The MEKHLA domain-containing protein offers a binder a chemically mixed surface. Nonpolar side chains on its loops lie between an acidic helix and a strand with backbone groups available for hydrogen bonding. A binder has to cover the greasy parts without burying charged or polar groups that have no partner.

The target sequence was: MDAAMSLQPWQMPEIQDWTQILLDSYEQGLGRSLIPRNTDRLEEAEALFKVPFVVVSHNGAADPLLNYGNQTALDLWELEWSQFCGLPSRLTAEPDQRETRSQMLSDALAKGYIDNYSGIRISSQGRRFRIDRATIWTLRQPDGQPCGQAATFTEWYFLD

The starting design, an 85-residue minibinder, was: MKKKKSLSRLYFELFYRVIEKLQELNQKKSKDSKKRVYSIRITEKSWDYIDDFIEEFAKENGLDDEQKSIFKNKLKDYLDRNFGR

The two are predicted to dock like this:
Amino acid sequence: MDAAMSLQPWQMPEIQDWTQILLDSYEQGLGRSLIPRNTDRLEEAEALFKVPFVVVSHNGAADPLLNYGNQTALDLWELEWSQFCGLPSRLTAEPDQRETRSQMLSDALAKGYIDNYSGIRISSQGRRFRIDRATIWTLRQPDGQPCGQAATFTEWYFLD
Amino acid sequence: MKKKKSLSRLYFELFYRVIEKLQELNQKKSKDSKKRVYSIRITEKSWDYIDDFIEEFAKENGLDDEQKSIFKNKLKDYLDRNFGR
Repeated sequence: MDAAMSLQPWQMPEIQDWTQILLDSYEQGLGRSLIPRNTDRLEEAEALFKVPFVVVSHNGAADPLLNYGNQTALDLWELEWSQFCGLPSRLTAEPDQRETRSQMLSDALAKGYIDNYSGIRISSQGRRFRIDRATIWTLRQPDGQPCGQAATFTEWYFLD
Repeated sequence: MKKKKSLSRLYFELFYRVIEKLQELNQKKSKDSKKRVYSIRITEKSWDYIDDFIEEFAKENGLDDEQKSIFKNKLKDYLDRNFGR
């Protein structure tokens, strides 16, 4: 163990647990795997964190808080893990986009997923970008109880 | 005695490298518009590149023909399901 280095998010047991929820819920909702699967929770957590496409999630609270963003997401929003987790999810959209985003998230909860979301987001440094063809899915505990929502996308471009 | 990576670890390395390379290739095609466009798309040319890349990866990592075939089929199935649409 290298005590001089902090743990990466994907090395934390609670994040490995959450990664299983992210991946299992994706498979249950969409009928395909977000990343290749094996039985090694550490390898899966590392893989999800490092893929060059965005994966983010929030909890199921009434005003949901972000609780996961992979390295690609952290780079895109220009935040460190500790800054990203705990932010209200609604603040990732521009103010005039928040109602549309809220409706699409509600639809995803009702259906279990949507896969054609588009929208404009803004980084912590004010950098605007457009997301195309995002997938949003409902996260469920093993007992089936909803516990949040996640989004993934492989296409985006900066505005301006 | 040289330490070998598990097959599951090798597959994730192949997966990462292929996904990163596909994004890289798509980004270069988009720079003519002066916009940075991030995309992972599969074209016919992409499949030829992926086949060549898997052959080289298998040689570099000592995969036998059965292991190579398993990796190739798994990766192509994944790419088709997730990025071929």

No design here was made or assayed, and all structures and binding effects are predictions.

In the starting model, the binder's first helix ran from the target's acidic Glu43 and Glu46 across its nonpolar Pro36, Ala47, Val51 and Pro52. A binder loop, residues 37 to 41, followed the target strand around Trp156, while the binder's third helix met the target loop around Leu34. Each step below changed the reference, meaning the best design so far, and was judged against it. All changes were to the binder.

## Step 1: Arg9, Glu20 and Tyr38

The Arg9Ala/Glu20Arg/Tyr38Asn variant was predicted to bind far less well than the reference. In the first helix, Ala9 gave up the arginine's salt bridge to the target's Glu46, while Arg20 rested against the target's Pro52 as the glutamate had. In the loop, Asn38 kept the backbone hydrogen bond to the target's Trp156 but no longer reached its Phe158. Lost contacts or the charge reversal at position 20 could have contributed, and the starting design remained the reference.

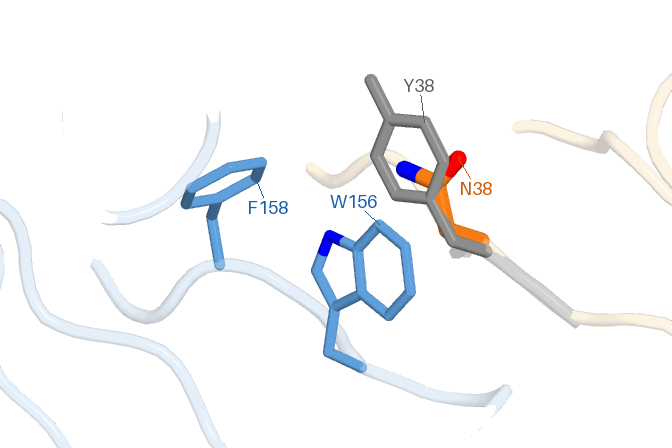
Tyr38Asn beside the target's Trp156 and Phe158, with the old side chain in gray, the new one in orange and target residues in blue. Each close-up shows one of several predicted models, with close polar atoms joined by dashes; the text goes by what most predictions agree on, which may be fewer bonds.

## Step 2: Phe12 and Glu20

With Phe12Ile/Glu20Asp, predicted binding weakened sharply. Phe12 had lain against the target's Pro36, Asn38, Glu43 and Ala47, and Glu20 against its Pro52. The variant could not be placed reliably on the target, so its new contacts are unknown. Isoleucine and aspartate are both shorter and less favorable in a helix than the residues they replaced, which may have mattered. Neither was kept.

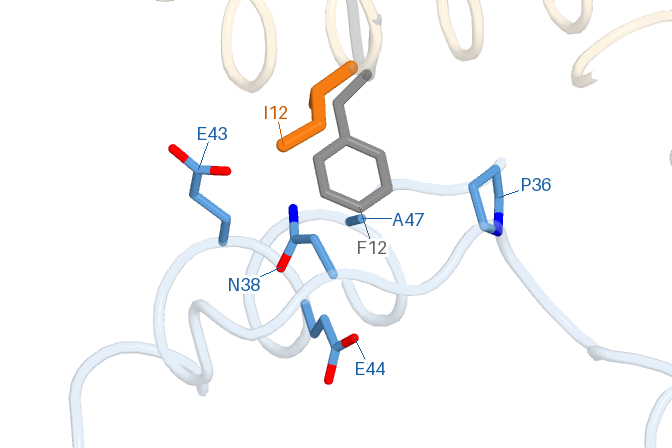
Phe12Ile, overlaid on the earlier design's pose, with the target's Pro36, Asn38, Glu43, Glu44 and Ala47.

## Step 3: Phe12, Ile19 and Phe83

Swapping in Phe12Leu/Ile19Leu/Phe83Tyr gave a stronger predicted binder. Leu12 retained the contacts with the target's Pro36, Glu43 and Ala47 and traded its Asn38 for its Glu44. Leu19 reached beyond the target's Pro52 to Phe53, extending the nonpolar contact. Tyr83, in the third helix, only grazed the target's Thr154 and Phe53.

The binder's Ser6 and the backbone of its Arg9 also gained hydrogen bonds to the target's Glu43, while the binder's Asn82 lost those to the target's Arg32 and Ser33. A better seated first helix is a plausible explanation, although no change was isolated. This variant became the reference.

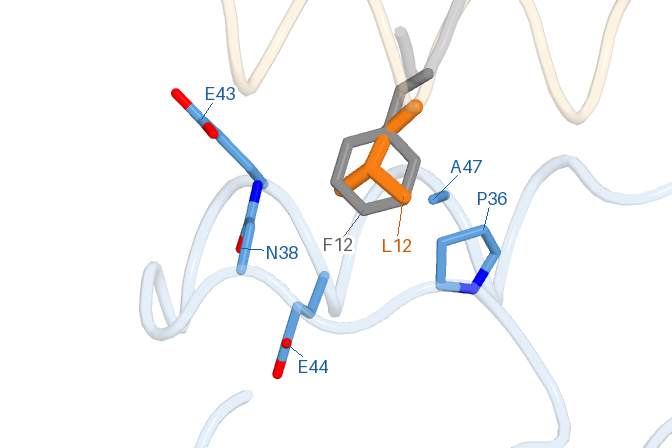
Phe12Leu among the target's Pro36, Asn38, Glu43, Glu44 and Ala47.

## Step 4: Gln23, Val37 and Tyr83

The Gln23Arg/Val37Lys/Tyr83Asp variant appeared, in the model, to bind less strongly than the reference. Lys37 stayed against the target's Tyr157 and added a salt bridge to its Glu155. However, Arg23 lost the glutamine's hydrogen bond to the backbone of the target's Pro52, and Asp83 made no lasting contact. The hydrogen bonds from the binder's Ser6, Ser8 and Arg9 backbone to the target's Glu43 also disappeared, though Arg9 formed a salt bridge there. The new charge pairs apparently did not make up for the losses, and the variant was set aside.

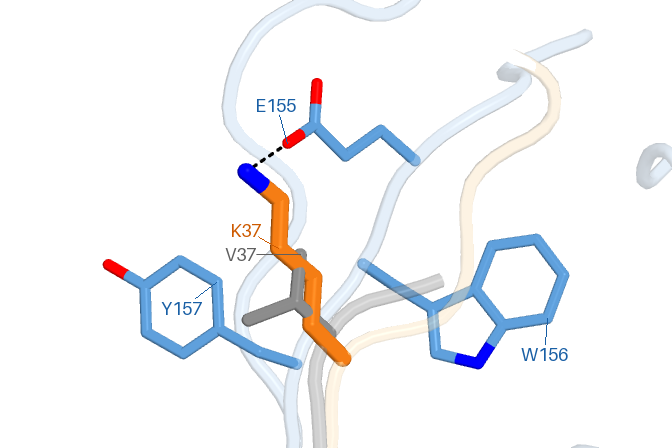
Val37Lys beside the target's Glu155, Trp156 and Tyr157.

## Step 5: Phe15, Val37 and Ser39

When Phe15Tyr/Val37Leu/Ser39Asp was introduced, the predicted complex was much weaker, with no dependable binding geometry. Phe15 had occupied a nonpolar patch formed by the target's Ile35, Pro36 and Val51, where a tyrosine hydroxyl might lack a partner. Asp39 put a negative charge where serine had touched the target's Glu155. Either seems a likelier liability than the conservative leucine next to the target's Tyr157, but that is an inference. The reference stood.

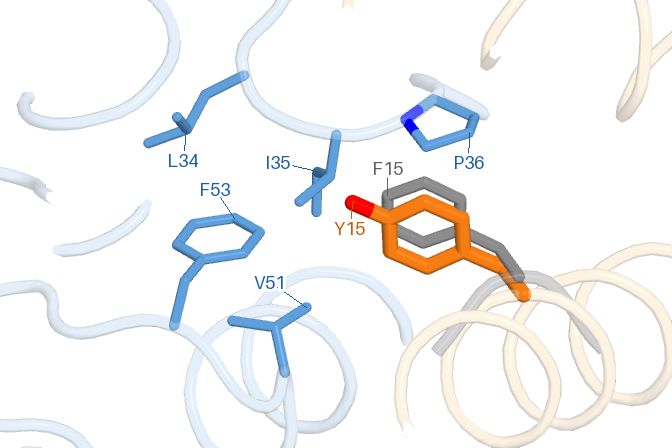
Phe15Tyr, overlaid on the earlier design's pose, with the target's Leu34, Ile35, Pro36, Val51 and Phe53.

## Step 6: Leu19, Lys35 and Asn82

The Leu19Gly/Lys35Arg/Asn82Asp variant fell far short of the reference in predicted binding. Arg35, in the binder's loop, touched the target's Tyr157 just as lysine had, and Asp82 lost only marginal contacts. Gly19, by contrast, left the target's Phe53 and scarcely reached its Pro52. The hydrogen bonds to the target's Glu43 were lost too. Glycine removes nonpolar surface and tends to loosen a helix, making it the leading suspect. None of these changes was carried forward.

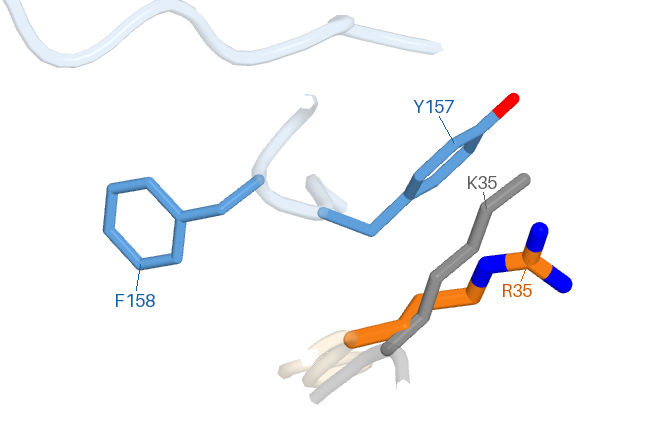
Lys35Arg next to the target's Tyr157 and Phe158.

## Step 7: Leu12, Tyr38 and Arg41

Applying Leu12Met/Tyr38Lys/Arg41Glu was expected to weaken binding greatly, and the model found no trustworthy placement. The binder's Arg41 had formed a salt bridge with the target's Glu155, so glutamate there could turn attraction into repulsion. Met12 brought a more flexible chain to the pocket by the target's Ala47, and Lys38 removed the ring that had lain against its Trp156 and Phe158. Their separate effects could not be read, and the reference was retained.

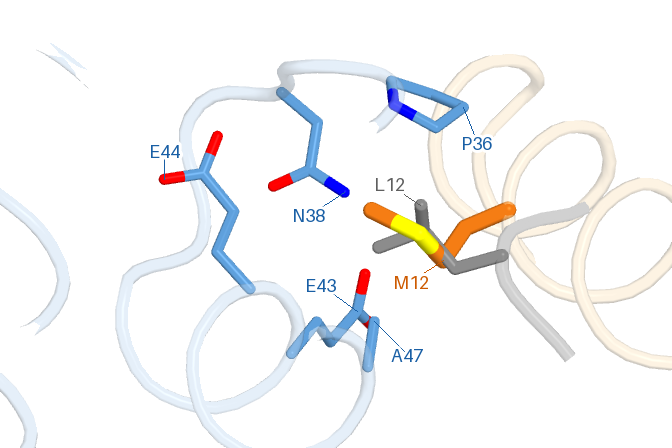
Leu12Met with the target's Pro36, Asn38, Glu43, Glu44 and Ala47.

## Step 8: Ser8, Arg41 and Tyr78

With Ser8Asp/Arg41Glu/Tyr78Arg swapped in, the design ended up a far weaker predicted binder, again without a reliable pose. Asp8 replaced a hydrogen-bond donor to the target's Glu43 with a like charge, and Glu41 repeated the reversal beside its Glu155. Arg78 replaced a ring that had covered the target's Ile35 and Pro36 with a charged chain. Each change plausibly mismatched its surroundings, and all were dropped.

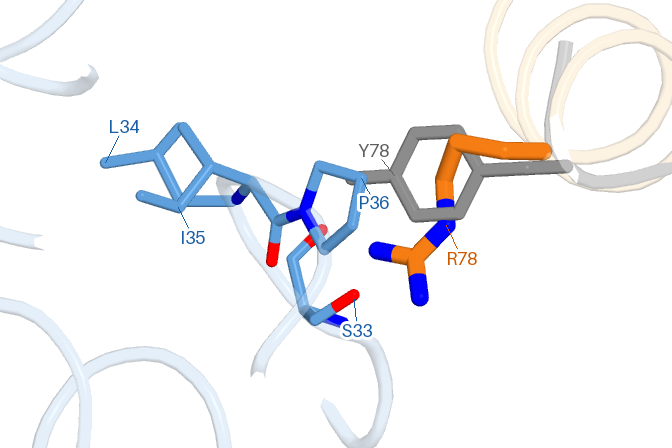
Tyr78Arg, overlaid on the earlier design's pose, with the target's Ser33, Leu34, Ile35 and Pro36.

## Step 9: Ser8, Leu19 and Tyr83

The Ser8Met/Leu19Tyr/Tyr83His variant seemed to bind far less strongly in the prediction, which left its position on the target uncertain. Methionine could not supply Ser8's side-chain hydrogen bond to the target's Glu43, and tyrosine may have been too bulky for Leu19's place against the target's Pro52 and Phe53. Position 83 had little contact to lose. Together with the glycine variant, this hinted that position 19 suited a medium-sized nonpolar residue. The reference stayed.

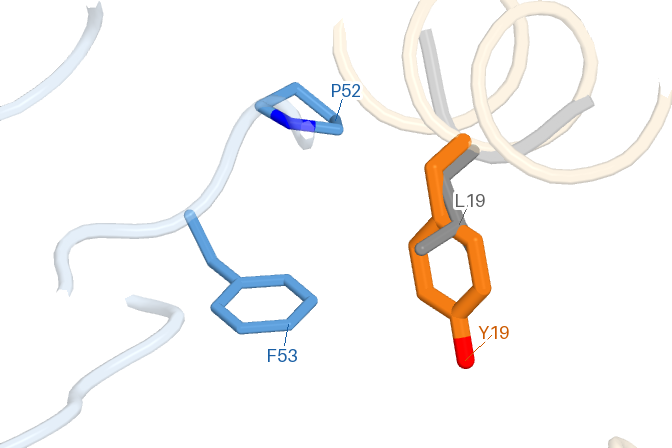
Leu19Tyr, overlaid on the earlier design's pose, with the target's Pro52 and Phe53.

## Step 10: Val37 and Tyr78

Introducing Val37Lys/Tyr78Phe made the predicted complex tighter. Lys37 lay against the target's Tyr157, as valine had, without the salt bridge seen in step 4. Phe78 gave up the tyrosine's hydrogen bonds to the target loop from Ser33 to Ile35, but kept its ring against Ser33, Ile35 and Pro36.

The contacts alone do not explain the gain. The hydrogen bonds may have barely repaid the cost of taking a hydroxyl out of water, or lysine may have suited the target's acidic surface. Both changes entered the new reference.

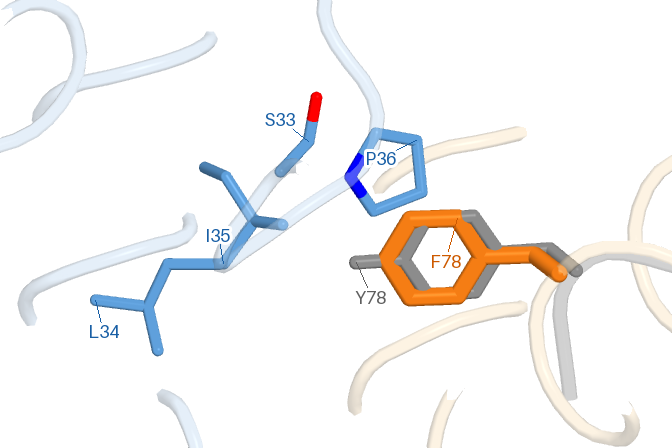
Tyr78Phe beside the target's Ser33, Leu34, Ile35 and Pro36.

## Step 11: Ser39 and Lys72

The Ser39Val/Lys72Arg variant roughly matched the reference in predicted binding. Val39 touched the target's Glu155 as serine had, suggesting that the hydroxyl was dispensable. Position 72, in the third helix, made no sustained contact with either side chain. The reference was left as it was.

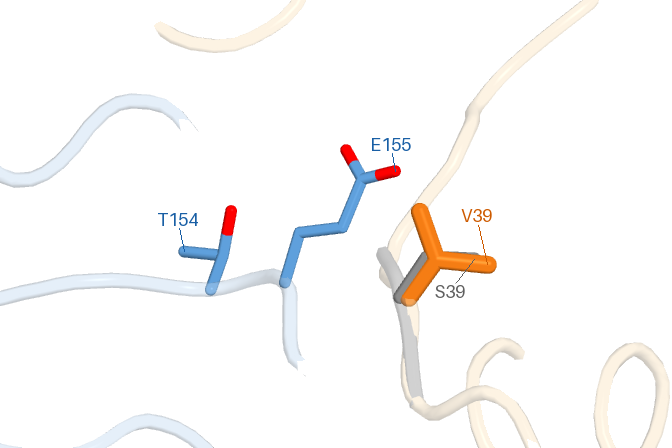
Ser39Val next to the target's Thr154 and Glu155.

## Step 12: Tyr38, Ser39 and Lys72

With Tyr38Arg/Ser39Val/Lys72Gln applied, binding was expected to remain about the same. Arg38 lost contact with the target's Phe158 but preserved both the side-chain contact and the backbone hydrogen bond with its Trp156. Val39 stayed by the target's Glu155, Gln72 stayed clear of the interface, and the binder's Ile40 gained a backbone hydrogen bond to the target's Thr154. An aromatic ring at position 38 thus seemed optional, perhaps because arginine's long chain could also lie along tryptophan. The variant was not adopted.

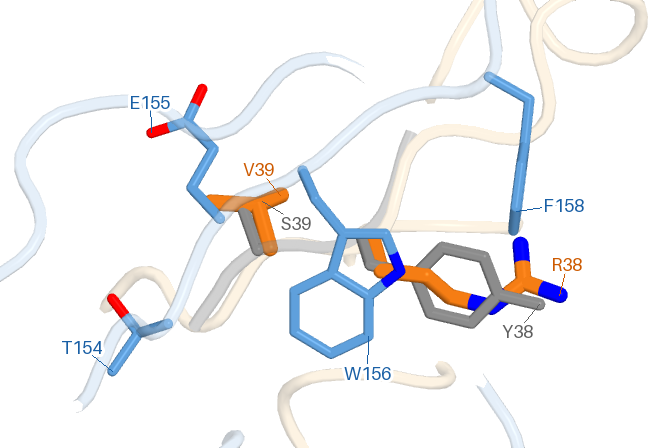
Tyr38Arg and Ser39Val along the target's Thr154, Glu155, Trp156 and Phe158.

## Step 13: Ser8 and Arg9

Swapping in Ser8Gly/Arg9Ala left a design predicted to bind much like the reference. Gly8 lost the hydrogen bond to the target's Glu43 but made one through its backbone to the target's Asn38. Ala9 lost the salt bridge to the target's Glu46 while keeping its backbone hydrogen bond to Glu43. Backbone contacts apparently sufficed here, which cast doubt on Arg9Ala as the main cause of the drop in step 1. The reference was unchanged.

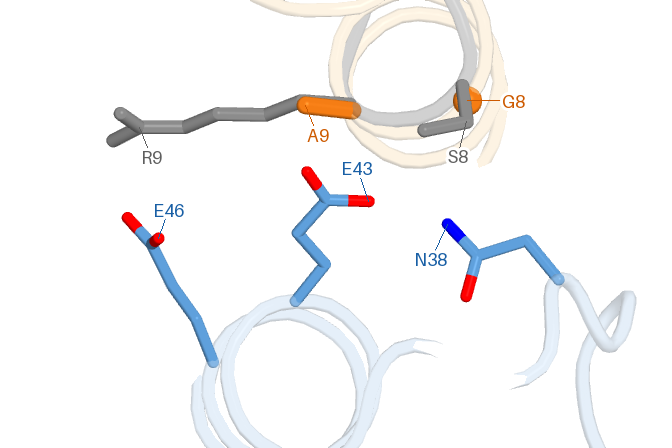
Ser8Gly and Arg9Ala near the target's Asn38, Glu43 and Glu46.

## Step 14: Lys37 and Phe78

The Lys37Trp/Phe78Met variant appeared to bind less strongly than the reference in the model. Trp37 kept contact with the target's Tyr157 and added a hydrogen bond to its Glu155, while Met78 touched the same target residues as phenylalanine. Farther away, the binder's Asn82 and Tyr83 gained contacts, but the hydrogen bonds to the target's Glu43 were lost. A bulky tryptophan or a flexible methionine may have shifted the binder slightly. Neither was retained.

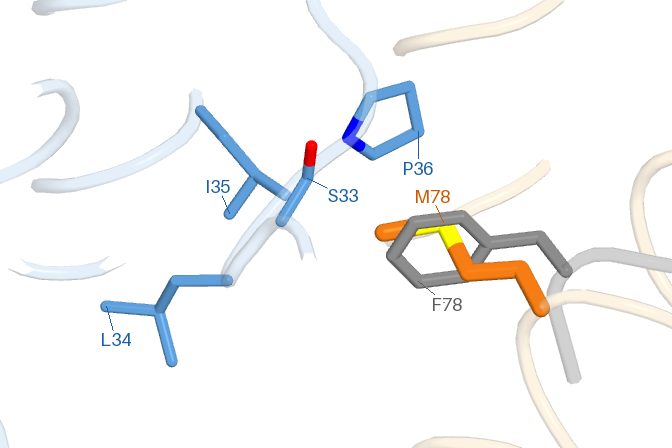
Phe78Met beside the target's Ser33, Leu34, Ile35 and Pro36.

## Step 15: Arg36, Tyr38 and Ser39

When Arg36Glu/Tyr38Asn/Ser39Val was introduced, the predicted complex was weaker. The binder's Arg36 had only skimmed the target strand, whereas Glu36 formed a salt bridge with the target's Arg127 and a backbone hydrogen bond with its Phe158. Asn38 held on to the target's Trp156 but lost Phe158, and the binder's Arg9 lost its backbone hydrogen bond to the target's Glu43.

Val39, still beside the target's Glu155, had been tolerated earlier, as had the loss of the Phe158 contact. Asparagine may have covered the tryptophan less well than tyrosine or arginine, although Glu36 could also have been responsible. The variant was set aside.

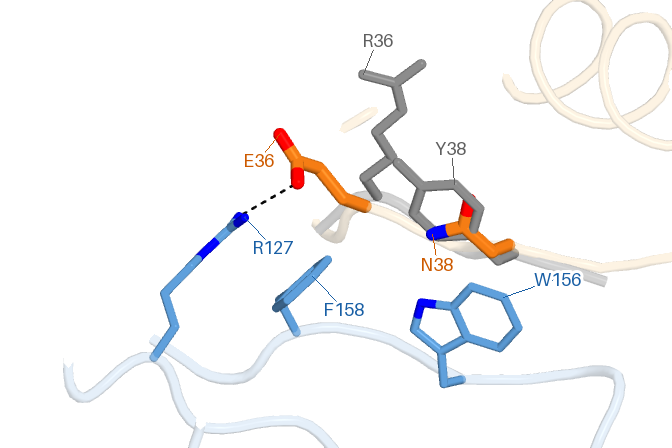
Arg36Glu and Tyr38Asn with the target's Arg127, Trp156 and Phe158.

## The resulting design and its site

The best design came from step 10 and carried Phe12Leu/Ile19Leu/Val37Lys/Tyr78Phe/Phe83Tyr. It was predicted to bind far better than the starting design, with a confidently modelled interface.

Its sequence was: MKKKKSLSRLYLELFYRVLEKLQELNQKKSKDSKKRKYSIRITEKSWDYIDDFIEEFAKENGLDDEQKSIFKNKLKDFLDRNYGR

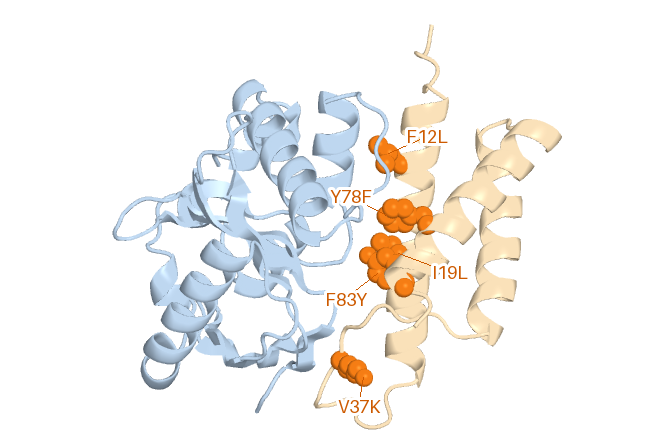
The final complex, with the target in pale blue, the binder in pale orange and side chains that differ from the start as orange spheres.

The predictions favored a nonpolar face on the binder's first helix: leucine at position 12 by the target's Ala47, phenylalanine at 15 over its Ile35, Pro36 and Val51, and leucine at 19 against its Pro52 and Phe53. The binder's Tyr11, Tyr16 and Phe78 extended that cover, and its Gln23 hydrogen-bonded to the target backbone. Near the target's Glu43, they favored hydrogen-bond donors at the start of the helix, although small residues at 8 and 9 sufficed.

Along the target strand, the favored binder loop had lysine at 37, backbone pairing with tyrosine or arginine at 38, serine or valine at 39, and Arg41 facing the target's Glu155. Because changes came in groups, these preferences remain inferences. The predictions argued against acidic residues facing the target's Glu43 or Glu155, polar groups on its nonpolar patch, very small or bulky residues at binder position 19, and asparagine at 38. They also gave little reason to add salt bridges at the edge of the site if the first helix lost its hydrogen bonds in exchange.